Biochemist: The target is a winged helix-turn-helix transcriptional regulator from Hyphomicrobiales, with the sequence MIPNDIFKALADPTRRAIFEKLASGSMNAVTLRQGMEISQPAMSQHLSVLRNAKLVREERQGRFVNYEVDPEGLALIAEWLAKYRAYWPARIDALKSLLRDMDQ

The starting minibinder is SIVDGLSKEQKEMITIFAGFVVLRLVREYLLSGGDEKILKNILDIADEIVKTGSKTAIALLRATINYYKALNPDDPNYKKVARKLKKILKKAQ

Computed backbone of the complex, before any changes:
Amino acid sequence: MIPNDIFKALADPTRRAIFEKLASGSMNAVTLRQGMEISQPAMSQHLSVLRNAKLVREERQGRFVNYEVDPEGLALIAEWLAKYRAYWPARIDALKSLLRDMDQ
Amino acid sequence: SIVDGLSKEQKEMITIFAGFVVLRLVREYLLSGGDEKILKNILDIADEIVKTGSKTAIALLRATINYYKALNPDDPNYKKVARKLKKILKKAQ
Repeated sequence: MIPNDIFKALADPTRRAIFEKLASGSMNAVTLRQGMEISQPAMSQHLSVLRNAKLVREERQGRFVNYEVDPEGLALIAEWLAKYRAYWPARIDALKSLLRDMDQ
Repeated sequence: SIVDGLSKEQKEMITIFAGFVVLRLVREYLLSGGDEKILKNILDIADEIVKTGSKTAIALLRATINYYKALNPDDPNYKKVARKLKKILKKAQ
């Protein structure tokens, strides 16, 4: 799997907000939509994009569907980054400096 | 500076990328048997992530703790990095 799908899924602010909520606990789509100004069809599409990127997964409880963070997406990113091990010492220092320089 | 040329969304995506770097480094820390140089890098990056205020990257740090708990619940090195990450995450509250 190409991690590009994961970064594309999180480039959208609405999908980031969905991920943030699910990182705090699993919930169904109705609960997830609370406090968000999006339609049910829009939520369904955002969840589909996140699910296809393996960032969230469905957990069925009878006829109800809950969503949760999917560990498979996290595993794929960790393995993809492992391919670039030779670059990491210099890249880690550069990343620290970049984060320090960015306004918050 | 180079930071002045970055949009808000570009800064956000860089910070999210940093969250994924922590996810990778925790794997390396555990596989190394607790290399303290790797641990320092994890904590330095996590601390910078919290300072940015990025909710998504902070959520990714929480997801990282849970992911490695499922894989390594009894590993003393997991327990150590998880405890230290949780302490950093309390600063985000």

Structural biologist: The structures and the changes in binding described here are all predicted, not measured.

Biochemist: How does the binder swap I45Q alter the interaction with the target?

Structural biologist: The predicted interaction is essentially unaltered, so the starting design stays. In the binder's second helix, I45 rests against the target's I92 and K96. Glutamine meets target L95 instead, as does binder F17 in this mutant. The new contacts may make up for the old, or this position may contribute little.

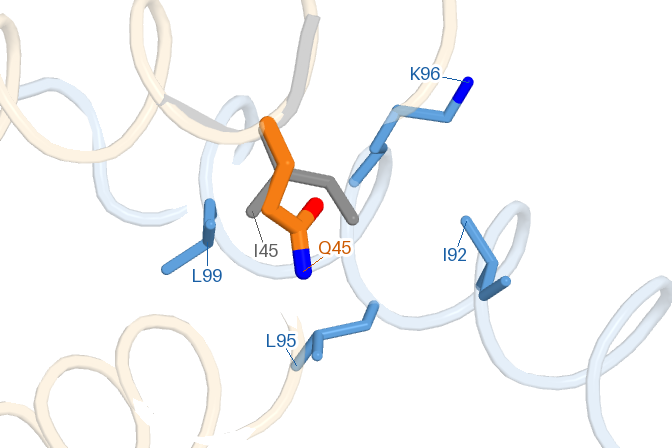
I45Q beside target I92, L95, K96 and L99, with the old side chain gray, the new one orange and the target's residues blue. The close-ups each come from a single predicted structure, whose polar contacts are dashed; the text follows the consensus of the predictions, so the two can differ.

Biochemist: Is E12Q favourable or unfavourable for binding?

Structural biologist: Favourable in the prediction, making this the best design so far. Binder E12, in the first helix, forms a salt bridge with target R16. Glutamine keeps the packing but gives up the charge, and contact with target L10 passes from binder M13 and F20 to I16. That doesn't clearly explain the gain. Since binder E9 also pairs with that arginine, a second acid may not repay the cost of shedding its water.

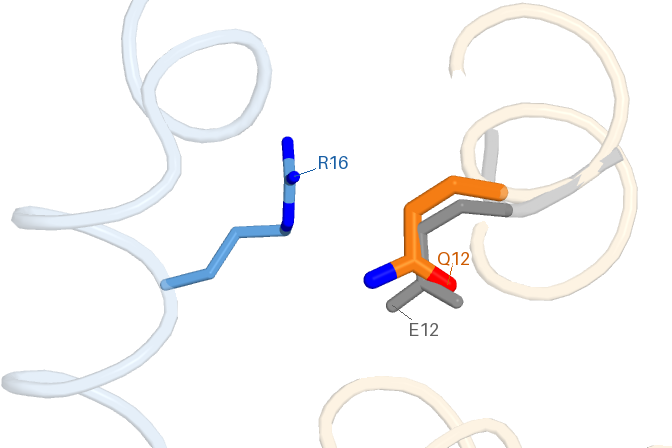
E12Q beside target R16.

Biochemist: With Q12 carried forward, what is the net effect of E48W?

Structural biologist: A large net loss in predicted binding, so E48 stays. This second-helix glutamate lies against target L99 and R100. Tryptophan keeps both and reaches target D103, while some packing shifts along the binder's first helix. The contacts give no obvious cause, though the big, rigid ring may be hard to accommodate.

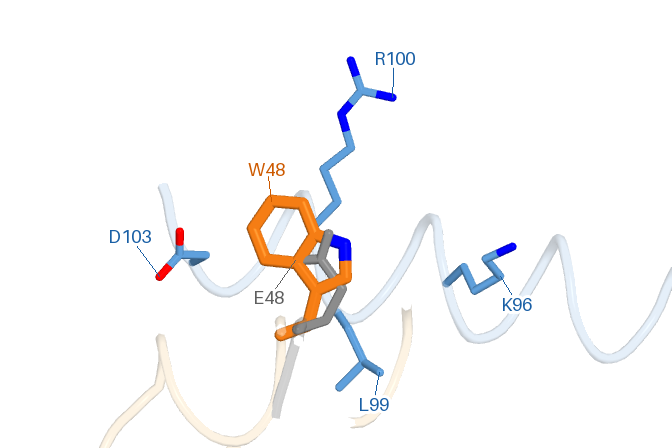
E48W with target K96, L99, R100 and D103.

Biochemist: Is the A59S mutant a better binder than the best design so far?

Structural biologist: No, it's predicted to be far poorer, and it is dropped. A59, in the binder's third helix, sits against target F19 and E20, and serine has the same neighbours. A plausible reason is that the added hydroxyl enters a snug, partly nonpolar spot without finding a good hydrogen-bond partner.

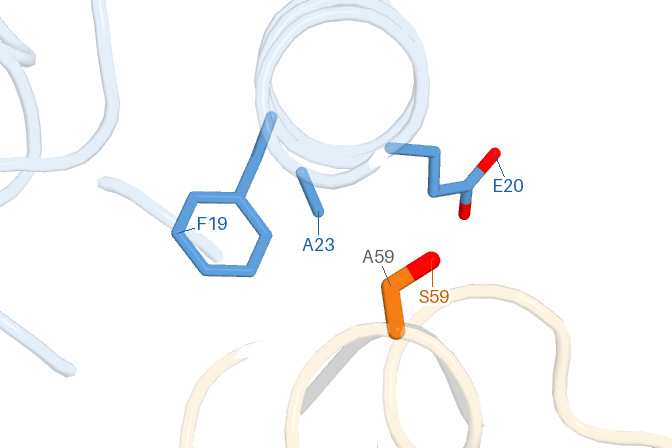
A59S near target F19, E20 and A23.

Biochemist: What does A18Y do to the interaction?

Structural biologist: It diminishes the modelled interaction, so alanine remains. From the binder's first helix, A18 nestles against target L95 and L99. Tyrosine retains only L95. Further along, binder V21 loses target L95 and binder L23 loses target I77, suggesting that the larger side chain keeps the helix from seating as closely.

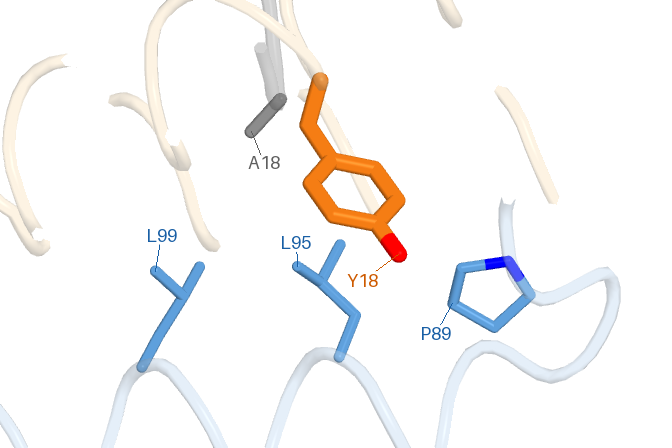
A18Y with target P89, L95 and L99.

Biochemist: Does A59D favour or disfavour binding?

Structural biologist: It is computed to be strongly unfavourable and isn't kept. Alanine fits against target F19 and E20, but this mutant can't be placed reliably on the target, so its contacts are unknown. Aspartate would presumably bring extra bulk and a negative charge next to an aromatic ring and another acid.

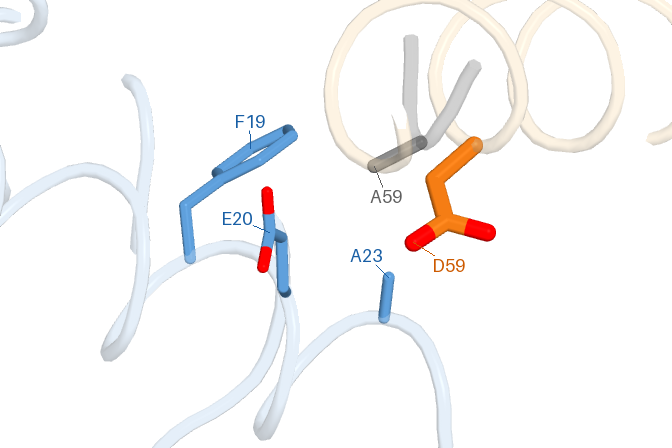
A59D with target F19, E20 and A23.

Biochemist: What is the net result of I16F?

Structural biologist: A large predicted loss, so I16 stays. In the best design so far, this first-helix isoleucine touches target L10. Phenylalanine keeps that contact and adds target R16, so lost packing isn't the explanation. The longer, flat side chain may simply be a poor shape for the space.

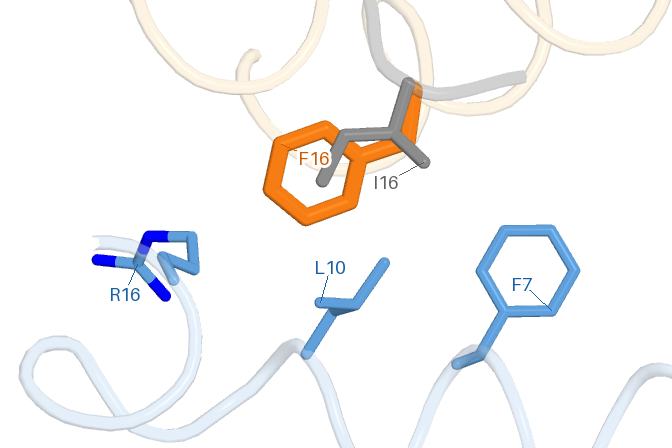
I16F among target F7, L10 and R16.

Biochemist: Does F20G make a better binder?

Structural biologist: No, a much poorer one is expected, and F20 is retained. Its ring projects from the binder's first helix into a hydrophobic patch formed by target I6, F7 and I77. Glycine only grazes target I77 and L81, although binder I16 picks up target F7. Removing the ring probably leaves a cavity, and glycine may also destabilise the helix.

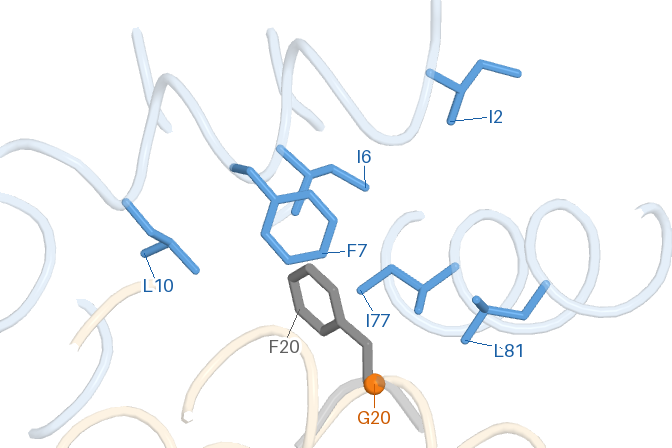
F20G with target I2, I6, F7, L10, I77 and L81.

Biochemist: How does G19A change the interaction?

Structural biologist: The predicted interaction is enhanced, so A19 joins Q12 in the best design so far. Neither glycine nor alanine makes a lasting target contact here, but binder L6 gains target M102 and binder M13 regains target L10. The benefit is probably indirect: alanine favours helices more than glycine does, and may steady the first helix, which supplies much of the interface.

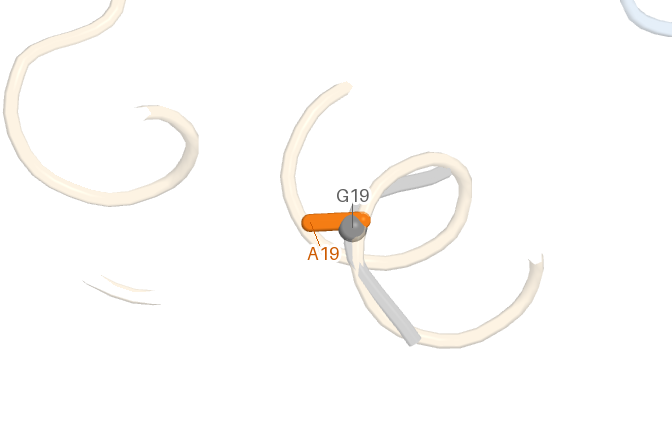
G19A, with no target residue close enough to be drawn.

Biochemist: On that background, is P73G favourable or unfavourable?

Structural biologist: Neither; it looks neutral in the prediction, and proline stays. The position lies in a binder loop, where neither residue consistently touches the target. Any flexibility that glycine adds seems to matter little to the interface.

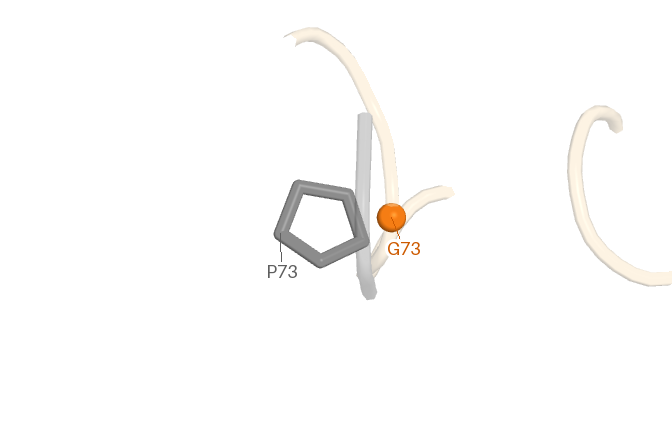
P73G, with no target residue near enough to show.

Biochemist: What is the net effect on binding of I45S?

Structural biologist: No appreciable effect is predicted, so I45 remains. Where isoleucine leans on target I92 and K96, the small serine merely brushes those two and target L99. With glutamine also tolerated, the isoleucine's packing appears dispensable.

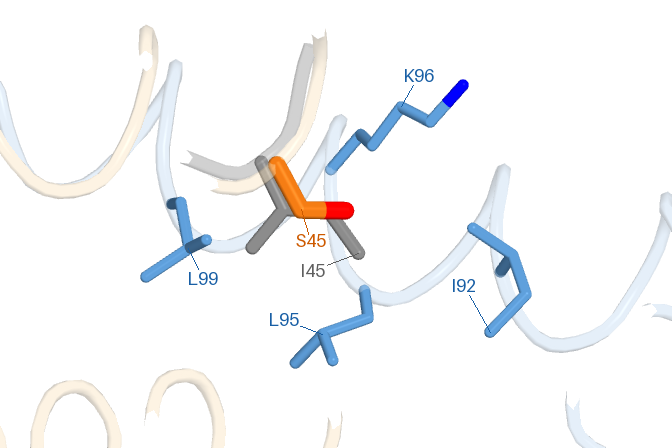
I45S beside target I92, L95, K96 and L99.

Biochemist: Does the E48M mutant bind better than the best design so far?

Structural biologist: No, they're predicted to be on par, and glutamate stays. At this stage binder E48 contacts target L99, forms a salt bridge with target R100 and lies near the like-charged target D103. Methionine rests on target K96 and L99, while binder L6 loses target M102. Losing an attraction and a repulsion together may even out. It also suggests that tryptophan's problem here is size or shape, more than the missing charge.

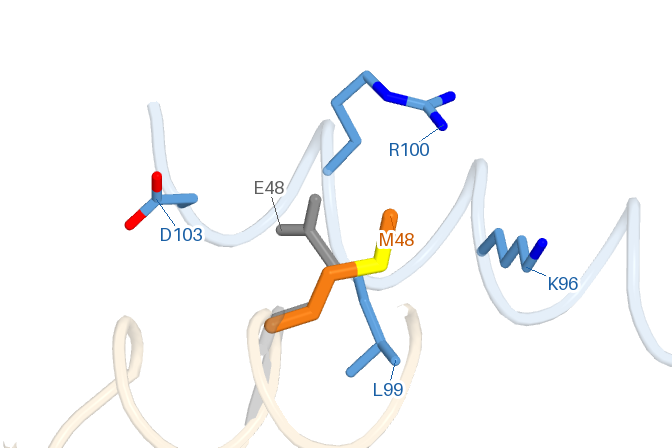
E48M with target K96, L99, R100 and D103.

Biochemist: How does L23K affect the interaction?

Structural biologist: The computed interaction is greatly diminished, so leucine is kept. L23, in the binder's first helix, covers target L74 and I77. No trustworthy bound arrangement emerges for the lysine mutant, so I can only infer that burying a charge against those nonpolar side chains is costly.

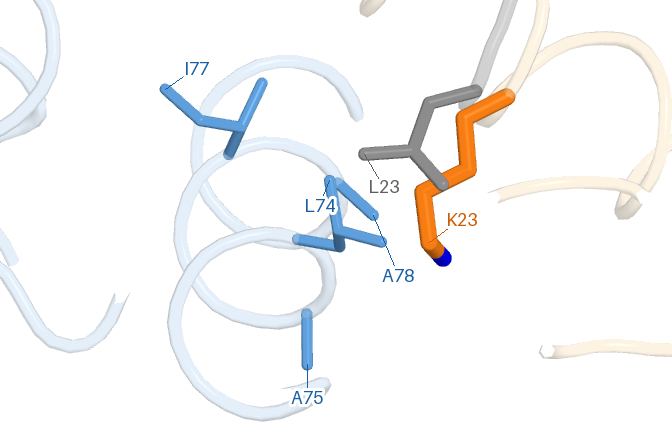
L23K near target L74, A75, I77 and A78.

Biochemist: Is R24F favourable or unfavourable for binding?

Structural biologist: It is predicted to be favourable, and F24 is carried forward with Q12 and A19. The first-helix arginine lies along target A78, L81 and A82, hydrogen-bonding to the backbone of A78. Phenylalanine gives up A78, keeps the other two and adds target R85 and W88. Binder F17 now reaches target W88 too, and binder E28 packs against target R85, although binder R27 comes near that same positive charge. A neutral ring probably suits this largely hydrophobic surface, bordered by an arginine, better than another arginine does.

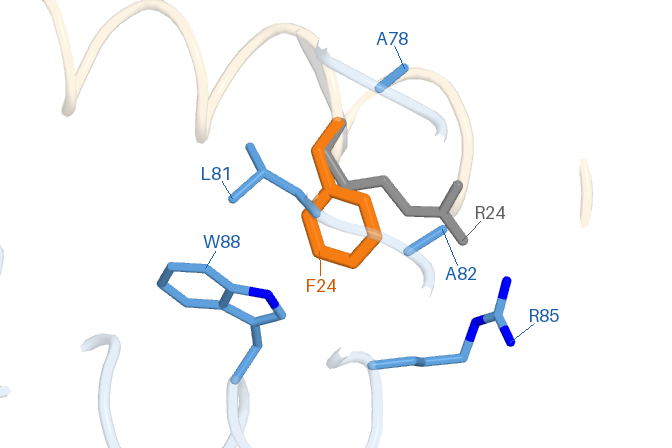
R24F with target A78, L81, A82, R85 and W88.

Biochemist: What net change comes from adding I14V?

Structural biologist: Essentially none in predicted binding, so I14 stays. Both side chains reach from the binder's first helix to target L98 and M102. Valine is one carbon smaller but still branched and hydrophobic, which appears to be enough.

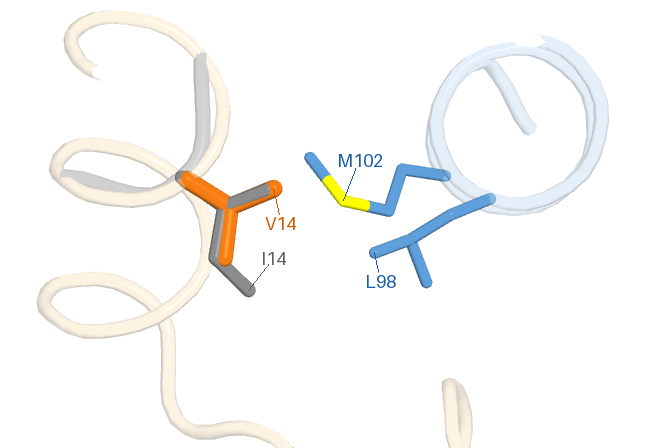
I14V beside target L98 and M102.

Biochemist: Is the L6D mutant a better binder than the best design so far?

Structural biologist: No, the two are modelled as about equal, and L6 remains. This loop leucine touches target M102, whereas aspartate has no stable partner on the target. That contact seems to count for little, so it is unlikely to account for the effect of G19A by itself.

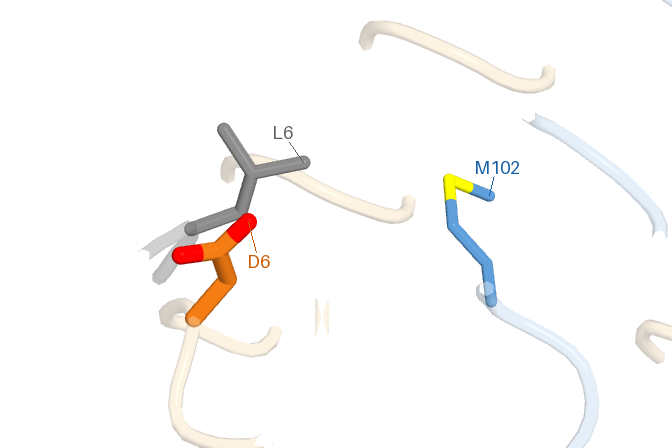
L6D near target M102.

Biochemist: With A19 and F24 now in the binder, how does A59D alter the interaction?

Structural biologist: The predicted interaction is again sharply diminished, so alanine stays. This time there are contacts to read: aspartate leaves target F19 and E20 for target A23. Binder T56 also stops packing against target E20, and binder F17 loses target W80. Repulsion from E20 may contribute, but since neutral serine also fares badly, the likelier common cause is a site that resists extra size or polarity.

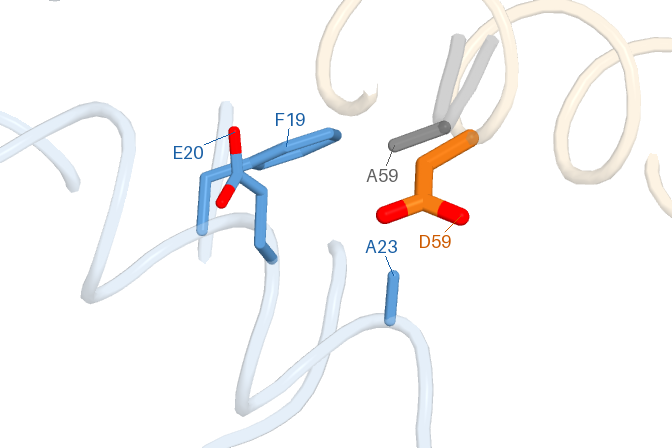
A59D beside target F19, E20 and A23.

Biochemist: Does F24H favour or disfavour binding?

Structural biologist: Neither; the prediction is neutral, and F24 is retained. Histidine preserves the contacts with target L81, A82 and W88, losing only target R85. A flat ring against those three may be what matters, even if it is smaller and more polar.

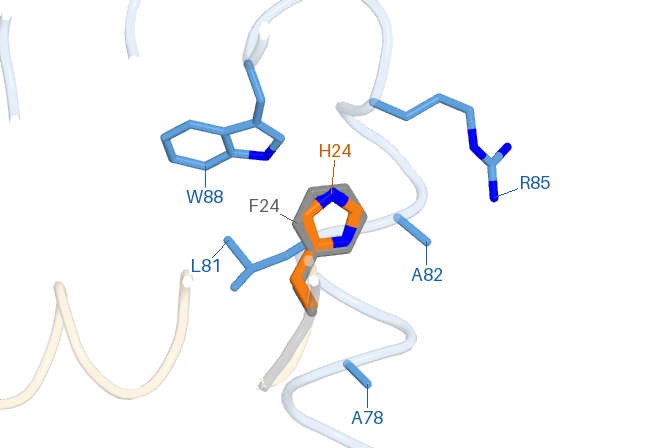
F24H with target A78, L81, A82, R85 and W88.

Biochemist: What is the net effect of L60V?

Structural biologist: No net effect on binding is expected, so leucine stays. Either residue meets target F19 from the binder's third helix. Elsewhere, binder L23 gains target A78, while binder I16 and F17 lose target L10 and W80 respectively. Those shifts apparently balance out or matter little.

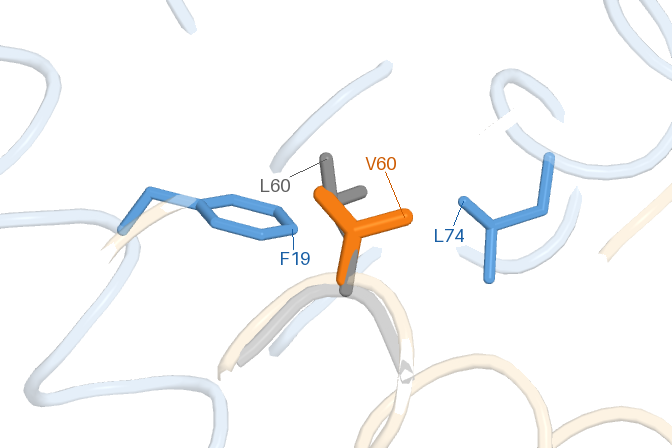
L60V near target F19 and L74.

Biochemist: Which design comes out best overall?

Structural biologist: The one carrying E12Q/G19A/R24F. It is predicted to bind far better than the starting design, and its interface is modelled with confidence. Its sequence is SIVDGLSKEQKQMITIFAAFVVLFLVREYLLSGGDEKILKNILDIADEIVKTGSKTAIALLRATINYYKALNPDDPNYKKVARKLKKILKKAQ

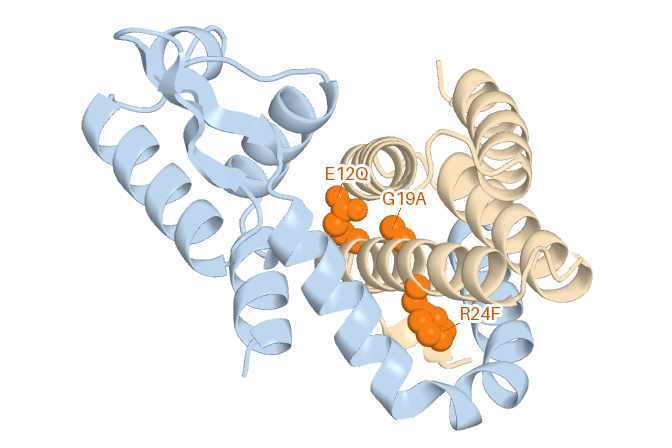
The whole final complex, with the target pale blue, the binder pale orange and the side chains of E12Q/G19A/R24F as orange spheres.

Biochemist: So what does this target want from a binder?

Structural biologist: The predictions favour a closely fitted, mostly hydrophobic first helix. That means a large nonpolar residue such as F20 against target I6, F7 and I77, leucine at binder position 23 against target L74 and I77, and a ring at position 24 against target L81, A82 and W88. In the same helix they prefer isoleucine to phenylalanine at 16, glutamine to glutamate at 12 beside target R16, and alanine to glycine at 19, probably for helix stability. They also favour small alanines at binder position 18, facing target L95 and L99, and at 59 in the third helix, facing target F19 and E20.

Binder positions 6, 14, 45, 60 and 73 tolerate the swaps tried, and 48 accepts methionine. For predicted binding, the things to avoid are bulky aromatics at 16, 18 and 48, stripping the side chain from 20, a positive charge at 23, and polar or acidic residues at 59. A side chain's fit appears to matter more than how many target residues it reaches.